The target is a PaaI family thioesterase from Parvularcula.

Target sequence: MTSAVSPAEAEAFLRASFEGGKPPRVLEMERDRVVLRLDCGPGQLRPGGFVSGPTQMALADTAAYLAVFTRRGIEPMALTSNLSINFLRPCPSSWLEAEARVLKFGRSTVVTEVTMRGEASDKAVSHAVVTYAMPVG

Starting minibinder sequence: SFSFEARFFAFLKNFNKNLGGKRRRLFKKKAKEFLKKVGNLEKFKSDEELLKALAKEAKKHPKEFQKMFQEFLKQ

The two are predicted to dock like this:
């Protein structure tokens, strides 16, 4: 099934919505599935060259946000209500890739699973479940 | 809930801050048009006051707000 929002449209929204820096690229966007890629420089790394926890959390949140868009279009009123993350492996990497898959698309709540990896291995470095609250009305 | 409105207001402030001057003026124009359409005829002294009203009315009229926002992004 196709997404209500294209990668180009999603990238335009991200550019307009985030201060400075370089937003992640949208590699894939289809109904209930989004793949993002973030280049990681000094601002995203811990001492030692590992992608920081906050960077992984932010990318997971963004990926889940865009997953909502795949059914709803650009939905700025969707807000994160919960993010649970497990850091599984160190991420010595110059990039971070997130794959979001919707687990449940409800009327008021969208639950999305996000798996992340870097360049060192195809194994997940972290896994998140992100809940978005939808506007009611 | 006050919590939802406050979080959305924070999103709007950041979104507006990140716009370039030309697009920021266009967003303000679209926001005023939306507010007038949903019955808010207030005159706003600052961007902050405008965006606070926008967040409040968007919660009451989420589909109309989404339509305006999507139209803005296409320009």
């Amino acid at each position: 099934m196709t997404s209500a929002v294209s990668p180009a449209e999603a990238e335009a929204f991200l550019r307009a919505s985030f201060e400075g820096g370089k937003p992640p690229r949208v590699l894939e966007m289809e109904r209930d599935r989004v793949v993002l890629r973030l280049d990681c420089g000094p601002g995203q790394l811990r001492p030692g060259g590992f992608v920081s926890g906050p960077t992984q959390m932010a990318l997971a949140d963004t990926a889940a946000y865009l997953a909502v868009f795949t059914r709803r279009g650009i939905e700025p009123m969707a807000l994160t209500s919960n993010l649970s993350i497990n850091f599984l492996r160190p991420c010595p990497s110059s990039w971070l890739e997130a794959e979001a898959r919707v687990l449940k698309f409800g009327r008021s709540t969208v639950v999305t699973e996000v798996t992340m990896r870097g360049e060192a291995s195809d194994k997940a470095v972290s896994h998140a479940v992100v809940t978005y609250a939808m506007p009611v009305g | 809930s006050f919590s939802f409105e406050a979080r959305f207001f924070a999103f709007l402030k950041n979104f507006n801050k990140n716009l370039g001057g030309k697009r920021r003026r266009l967003f303000k124009k679209k926001a005023k048009e939306f507010l007038k359409k949903v019955g808010n005829l207030e005159k706003f002294k600052s961007d902050e006051e405008l965006l606070k009203a926008l967040a409040k009315e968007a919660k009451k009229h989420p589909k109309e707000f989404q339509k305006m926002f999507q139209e803005f992004l296409k320009q």

All structures and binding effects here are computed estimates, which only experiments could confirm.

The first variant puts serine in place of binder Asn18, a helix 1 residue that hydrogen-bonds to the backbone of target Ser17 and rests against Glu19. Is predicted binding tighter or looser? Looser, so the starting design remains the parent sequence, the best so far and the basis for the next change. The variant has no reliable placement on the target, but serine may be too short to keep those contacts.

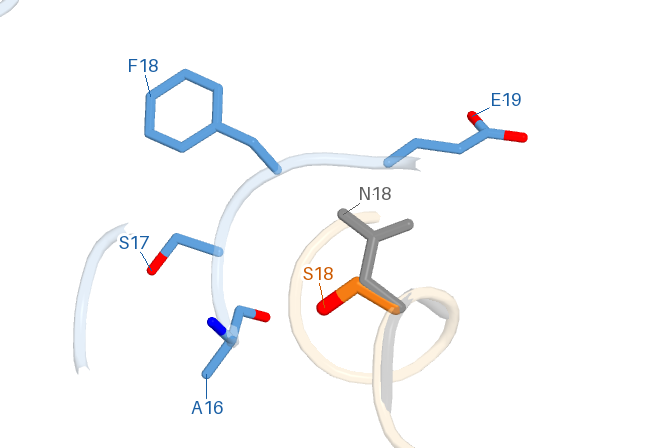
Serine (orange) in place of Asn18 (gray), overlaid on the parent's pose, with target Ala16, Ser17, Phe18 and Glu19 (blue). These views use one predicted model apiece and draw its polar contacts as dashes; the text follows the consensus of the predictions, so the two can differ.

Binder Phe69, on helix 4, sits against target Phe13, Ile74 and Pro76. With histidine in its place, is the variant at least as good as the parent sequence? No, it is predicted to fall short. Its contacts are uncertain, though a more polar ring probably suits this hydrophobic patch less well.

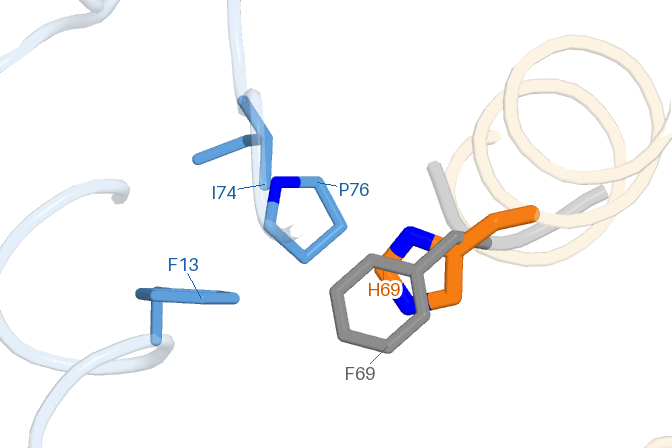
Histidine in place of Phe69, with target Phe13, Ile74 and Pro76.

On helix 1, binder Arg7 lies along target Leu79 and hydrogen-bonds to the backbone of Thr80. Is binding better with methionine in its place, or not? It is predicted to be much worse, with no dependable bound structure. Methionine could still cover a leucine but cannot donate that hydrogen bond, which may explain the loss.

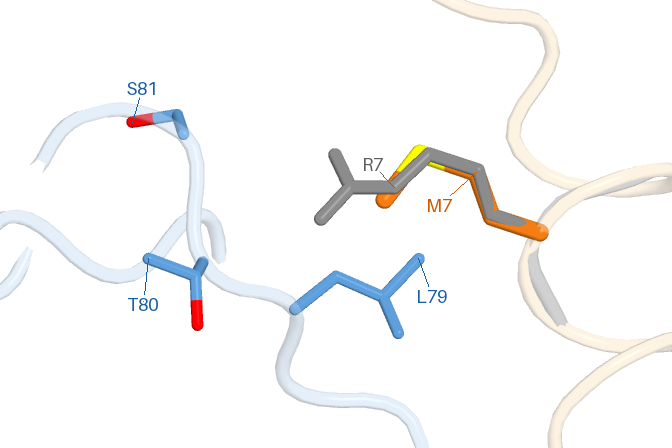
Methionine in place of Arg7, overlaid on the parent's pose, with target Leu79, Thr80 and Ser81.

On helix 4, binder Phe65 touches target Met77, while binder Gln66 hydrogen-bonds to target Glu75 and the backbones of Arg72 and Ile74. How does a variant with valine in place of Phe65 and glutamate in place of Gln66 compare? It is expected to underperform the parent sequence badly, and its position is unresolved. Lost bulk and a negative charge near target Glu75 could both contribute.

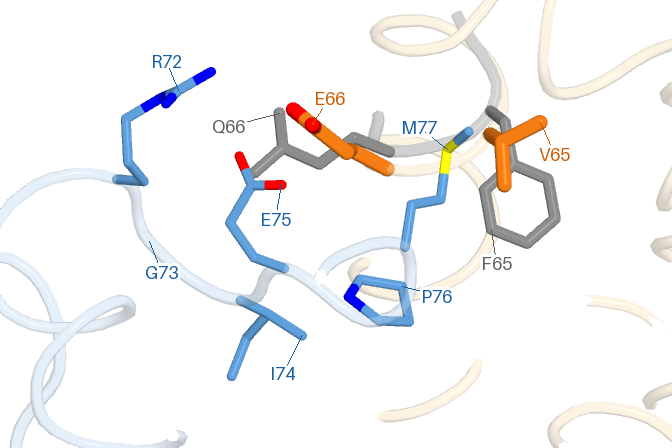
Valine in place of Phe65 and glutamate in place of Gln66, with target Arg72 through Met77.

Binder Phe11, on helix 1, shares target Phe13 and Pro76 with binder Phe69, which also reaches target Ile74. Tighter or looser with lysine in place of Phe11 and leucine in place of Phe69? Looser, by prediction, with no clear docking arrangement. Taking two aromatic rings off one hydrophobic patch is a plausible cause, though their separate costs are unknown.

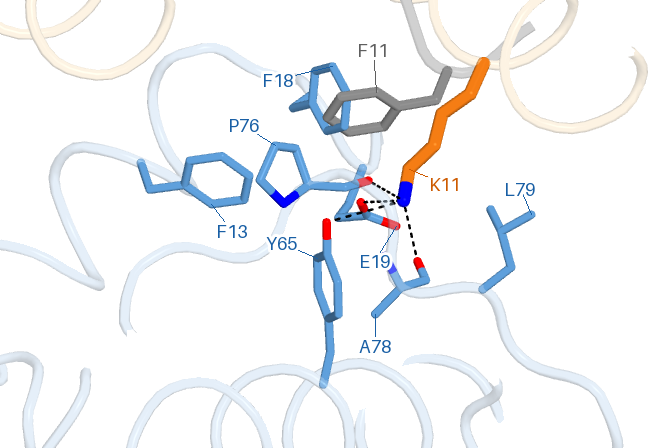
Lysine in place of Phe11, with target residues including Phe13, Tyr65 and Pro76.

On helix 3, binder Ala58 rests on target Met77, which binder Lys59 only grazes. Does a variant with lysine in place of Ala58 and asparagine in place of Lys59 measure up to the parent sequence? No, its computed binding falls far short. No trustworthy complex emerges. A long lysine may crowd target Met77, but the asparagine could also be responsible.

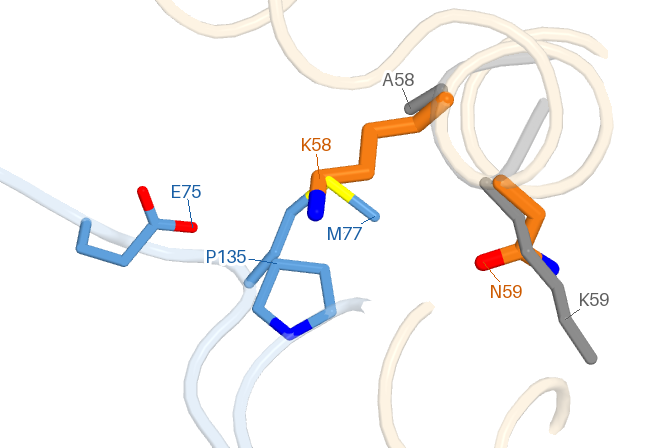
Lysine in place of Ala58 and asparagine in place of Lys59, overlaid on the parent's pose, with target Glu75, Met77 and Pro135.

Binder Phe11 covers target Phe13 and Pro76, and binder Phe15, one turn along, meets target Ala16 and Ser17. Is binding better with glutamine in place of Phe11 and serine in place of Phe15? No, the prediction is far worse. The fit is uncertain, but two smaller, polar side chains presumably strip helix 1 of useful hydrophobic surface.

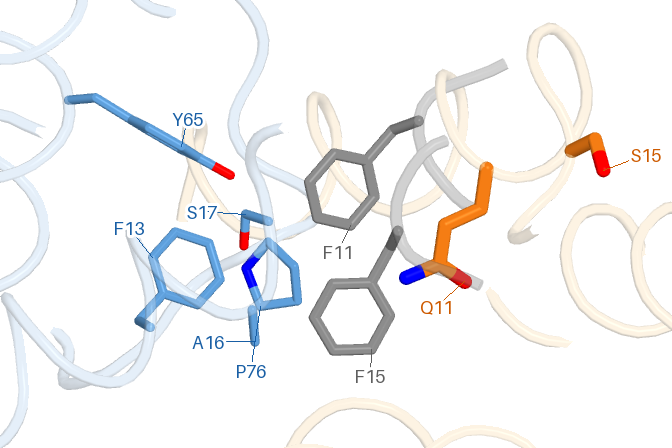
Glutamine in place of Phe11 and serine in place of Phe15, overlaid on the parent's pose, with target Phe13, Ala16, Ser17, Tyr65 and Pro76.

Binder Asn18 contacts target Ser17 and Glu19, and binder Gln66 bonds to target Arg72, Ile74 and Glu75. How does the binder fare with phenylalanine in place of Asn18 and glutamate in place of Gln66? It is predicted to underperform the parent sequence by a wide margin and cannot be placed reliably. Both variants with this glutamate fare poorly, but neither isolates it.

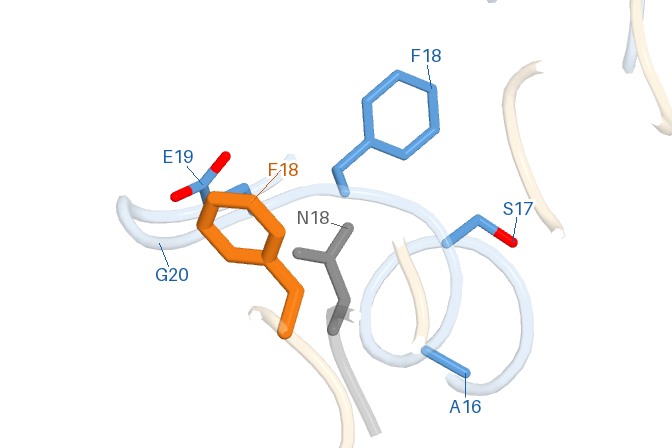
Phenylalanine in place of Asn18, overlaid on the parent's pose, with target Ala16 through Gly20.

Tighter or looser with leucine in place of binder Gln66, the residue that hydrogen-bonds to target Arg72, Ile74 and Glu75? Much tighter in the prediction, and this variant becomes the parent sequence. Leu66 gives up those bonds and leans against target Glu75. Binder Pro62 gains contact with target Val136, while binder Phe15 and Ala58 lose target Ala16 and Met77, respectively. The glutamine's bonds may barely repay the cost of shedding water, whereas leucine buries nonpolar surface and favors a helix.

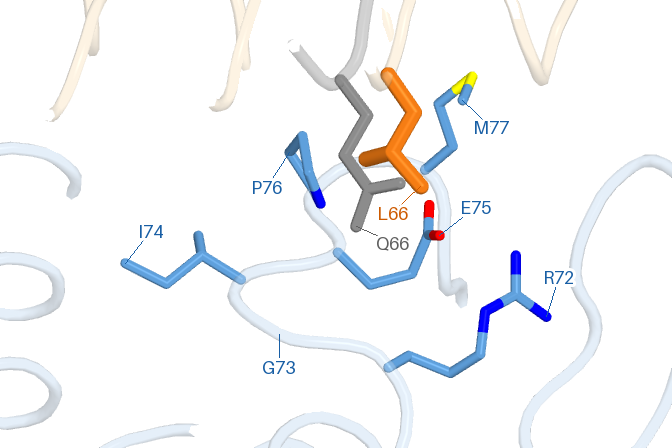
Leucine in place of Gln66, with target Arg72 through Met77.

Binder Leu66 now lies against target Glu75. With glutamate in its place, does the variant clear the bar set by the new parent sequence? No, it is computed to fall far below it. Its contacts cannot be assigned, but this time the glutamate is the only change. Repulsion from target Glu75 and lost nonpolar contact are likely reasons.

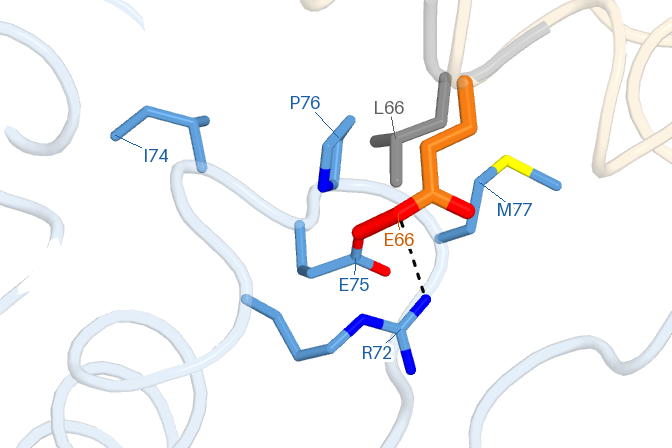
Glutamate in place of Leu66, with target Arg72 and Ile74 through Met77.

Near the end of helix 4, binder Leu73 touches target Ile74, and binder Lys74 has no consistent partner. Is binding better with tryptophan in place of Leu73 and histidine in place of Lys74, or not? Better, as modelled, and both changes enter the parent sequence. Trp73 spreads across target Glu9, Ala12, Phe13, Ala16 and Ile74, and both new residues hydrogen-bond to Glu9. Binder Phe15 and Phe69 also pick up target Ala16 and Ile74, respectively. The broad indole ring plausibly helps by reaching the target's helix, although the gain belongs to the pair.

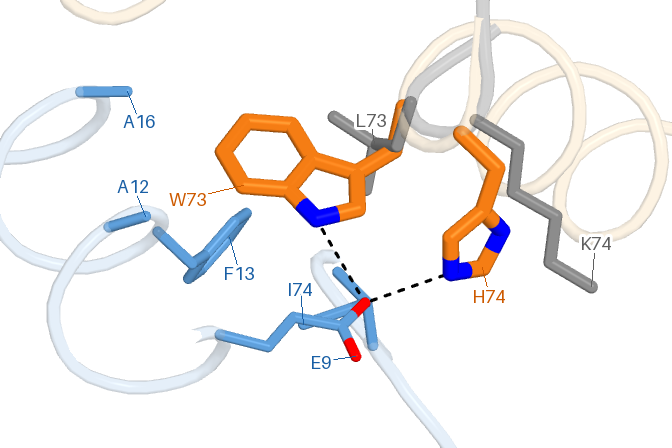
Tryptophan in place of Leu73 and histidine in place of Lys74, with target Glu9, Ala12, Phe13, Ala16 and Ile74.

Binder Lys17, on helix 1, forms a salt bridge with target Glu19. How does glycine in its place affect the binder? The variant is expected to trail far behind the parent sequence, with no well-defined bound position. Glycine removes the positive charge and may also loosen the helix.

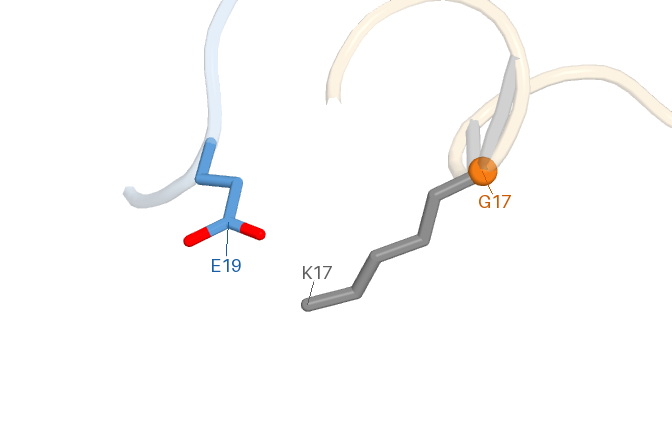
Glycine in place of Lys17, overlaid on the parent's pose, with target Glu19.

In the parent sequence, binder Leu66 touches target Glu75 and Met77, and binder Trp73 spans target Glu9, Ala12, Phe13, Ala16 and Ile74. Tighter or looser with glutamine in place of Leu66 and leucine in place of Trp73? Predicted binding is much looser. Gln66 recovers its original hydrogen bonds, but Leu73 reaches only target Phe13 and Ile74. Binder Asn18 and Gln70 lose bonds to the target backbone, while binder Asn18 and Ala58 regain contact with target Glu19 and Met77, respectively. Reduced packing probably matters, and the retained binder His74 does not make up for it.

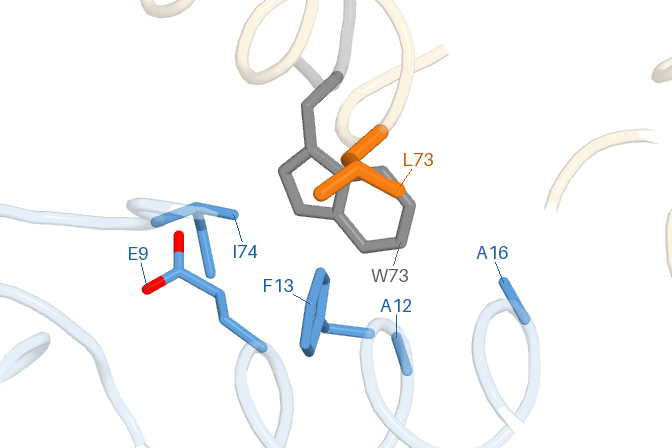
Leucine in place of Trp73, with target Glu9, Ala12, Phe13, Ala16 and Ile74.

Binder Phe8, on helix 1, presses against target Pro76 and Met77. With tryptophan in its place, does the variant at least match the parent sequence? No, it is predicted to fall far short. Trp8 hydrogen-bonds to the backbone of target Met77 and touches Met77, Leu79 and Pro135, but leaves Pro76. Binder Asn18 gains packing against target Ala16, yet binder Pro62 and Leu66 both lose target Met77, and Pro62 also loses target Val136. The larger ring may make its contacts at the expense of helix 4.

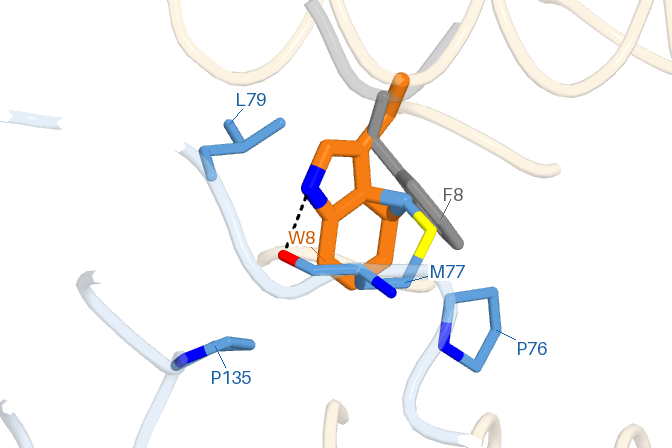
Tryptophan in place of Phe8, with target Pro76, Met77, Leu79 and Pro135.

Binder Asn18 now hydrogen-bonds to the backbone of target Ala16. Is binding better with methionine in its place, or not? Yes, it is computed to be better, and the change joins the parent sequence. Met18 lies along target Ala16, Ser17, Phe18 and Glu19, while binder Phe15 loses target Ala16. A long, flexible side chain seems to follow this stretch well, which also fits the poorer result with the short serine.

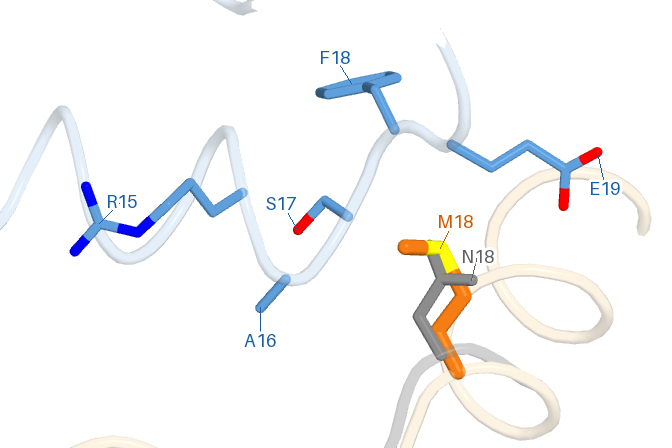
Methionine in place of Asn18, with target Arg15 through Glu19.

On helix 4, binder Pro62 nestles against target Met77, Pro135, Val136 and Gly137, and binder Phe69 covers target Phe13, Ile74 and Pro76. How does a variant with alanine in place of Pro62 and leucine in place of Phe69 compare? It is predicted to do far worse than the parent sequence, and its docking is uncertain. Both side chains shrink, so either could leave a gap.

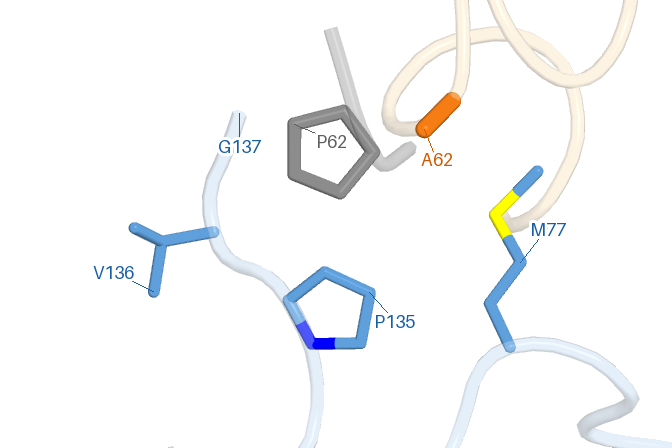
Alanine in place of Pro62, with target Met77, Pro135, Val136 and Gly137.

Binder Phe8 meets target Pro76 and Met77, while binder Pro62 meets target Met77 and Pro135 through Gly137. Tighter or looser with tryptophan in place of Phe8 and threonine in place of Pro62? Much looser, by prediction, with no convincing bound arrangement. The tryptophan is already costly by itself, so this says little about threonine.

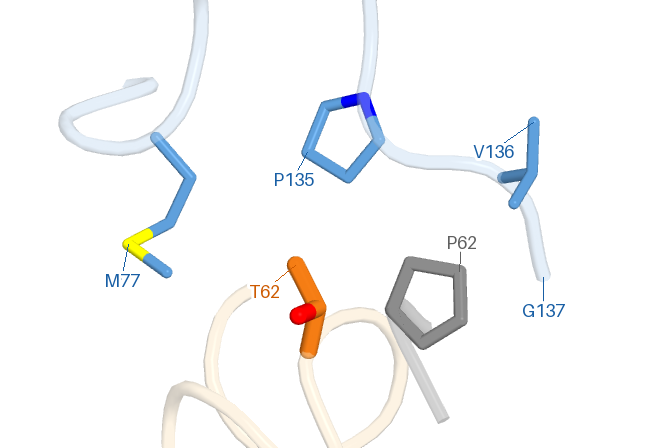
Threonine in place of Pro62, with target Met77, Pro135, Val136 and Gly137.

The best design overall has methionine in place of Asn18, leucine in place of Gln66, tryptophan in place of Leu73 and histidine in place of Lys74. It is predicted to bind far better than the starting design, through a confidently modelled interface.

Final sequence: SFSFEARFFAFLKNFNKMLGGKRRRLFKKKAKEFLKKVGNLEKFKSDEELLKALAKEAKKHPKEFLKMFQEFWHQ

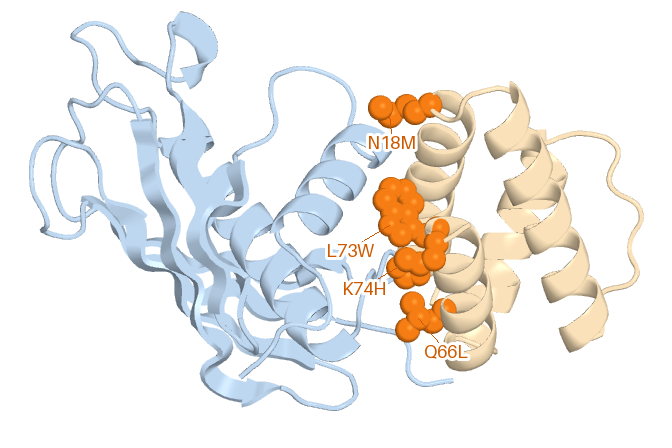
The final complex, with the target pale blue, the binder pale orange and side chains that differ from the start as orange spheres.

The predictions favor a binder that presents a mostly hydrophobic face on helices 1 and 4. Binder Phe4, Phe8, Pro62, Phe65 and Leu66 gather around target Met77, while the rings of binder Phe11 and Phe69 cover target Phe13 and Pro76. A flexible methionine suits binder position 18, and the pairing of Trp73 with His74 extends the interface to target Glu9. The polar contacts that appear most worth keeping run from binder Arg7 to the backbone of target Thr80 and from binder Lys17 to target Glu19.

On the binder, the predictions disfavor a negative charge at position 66, a larger ring at 8, a polar ring at 69 and a short serine at 18. Paired changes also suggest caution about shrinking positions 11, 15, 62 and 65 or enlarging 58. At positions 18 and 66, they prefer well-fitted nonpolar side chains even at the price of hydrogen bonds.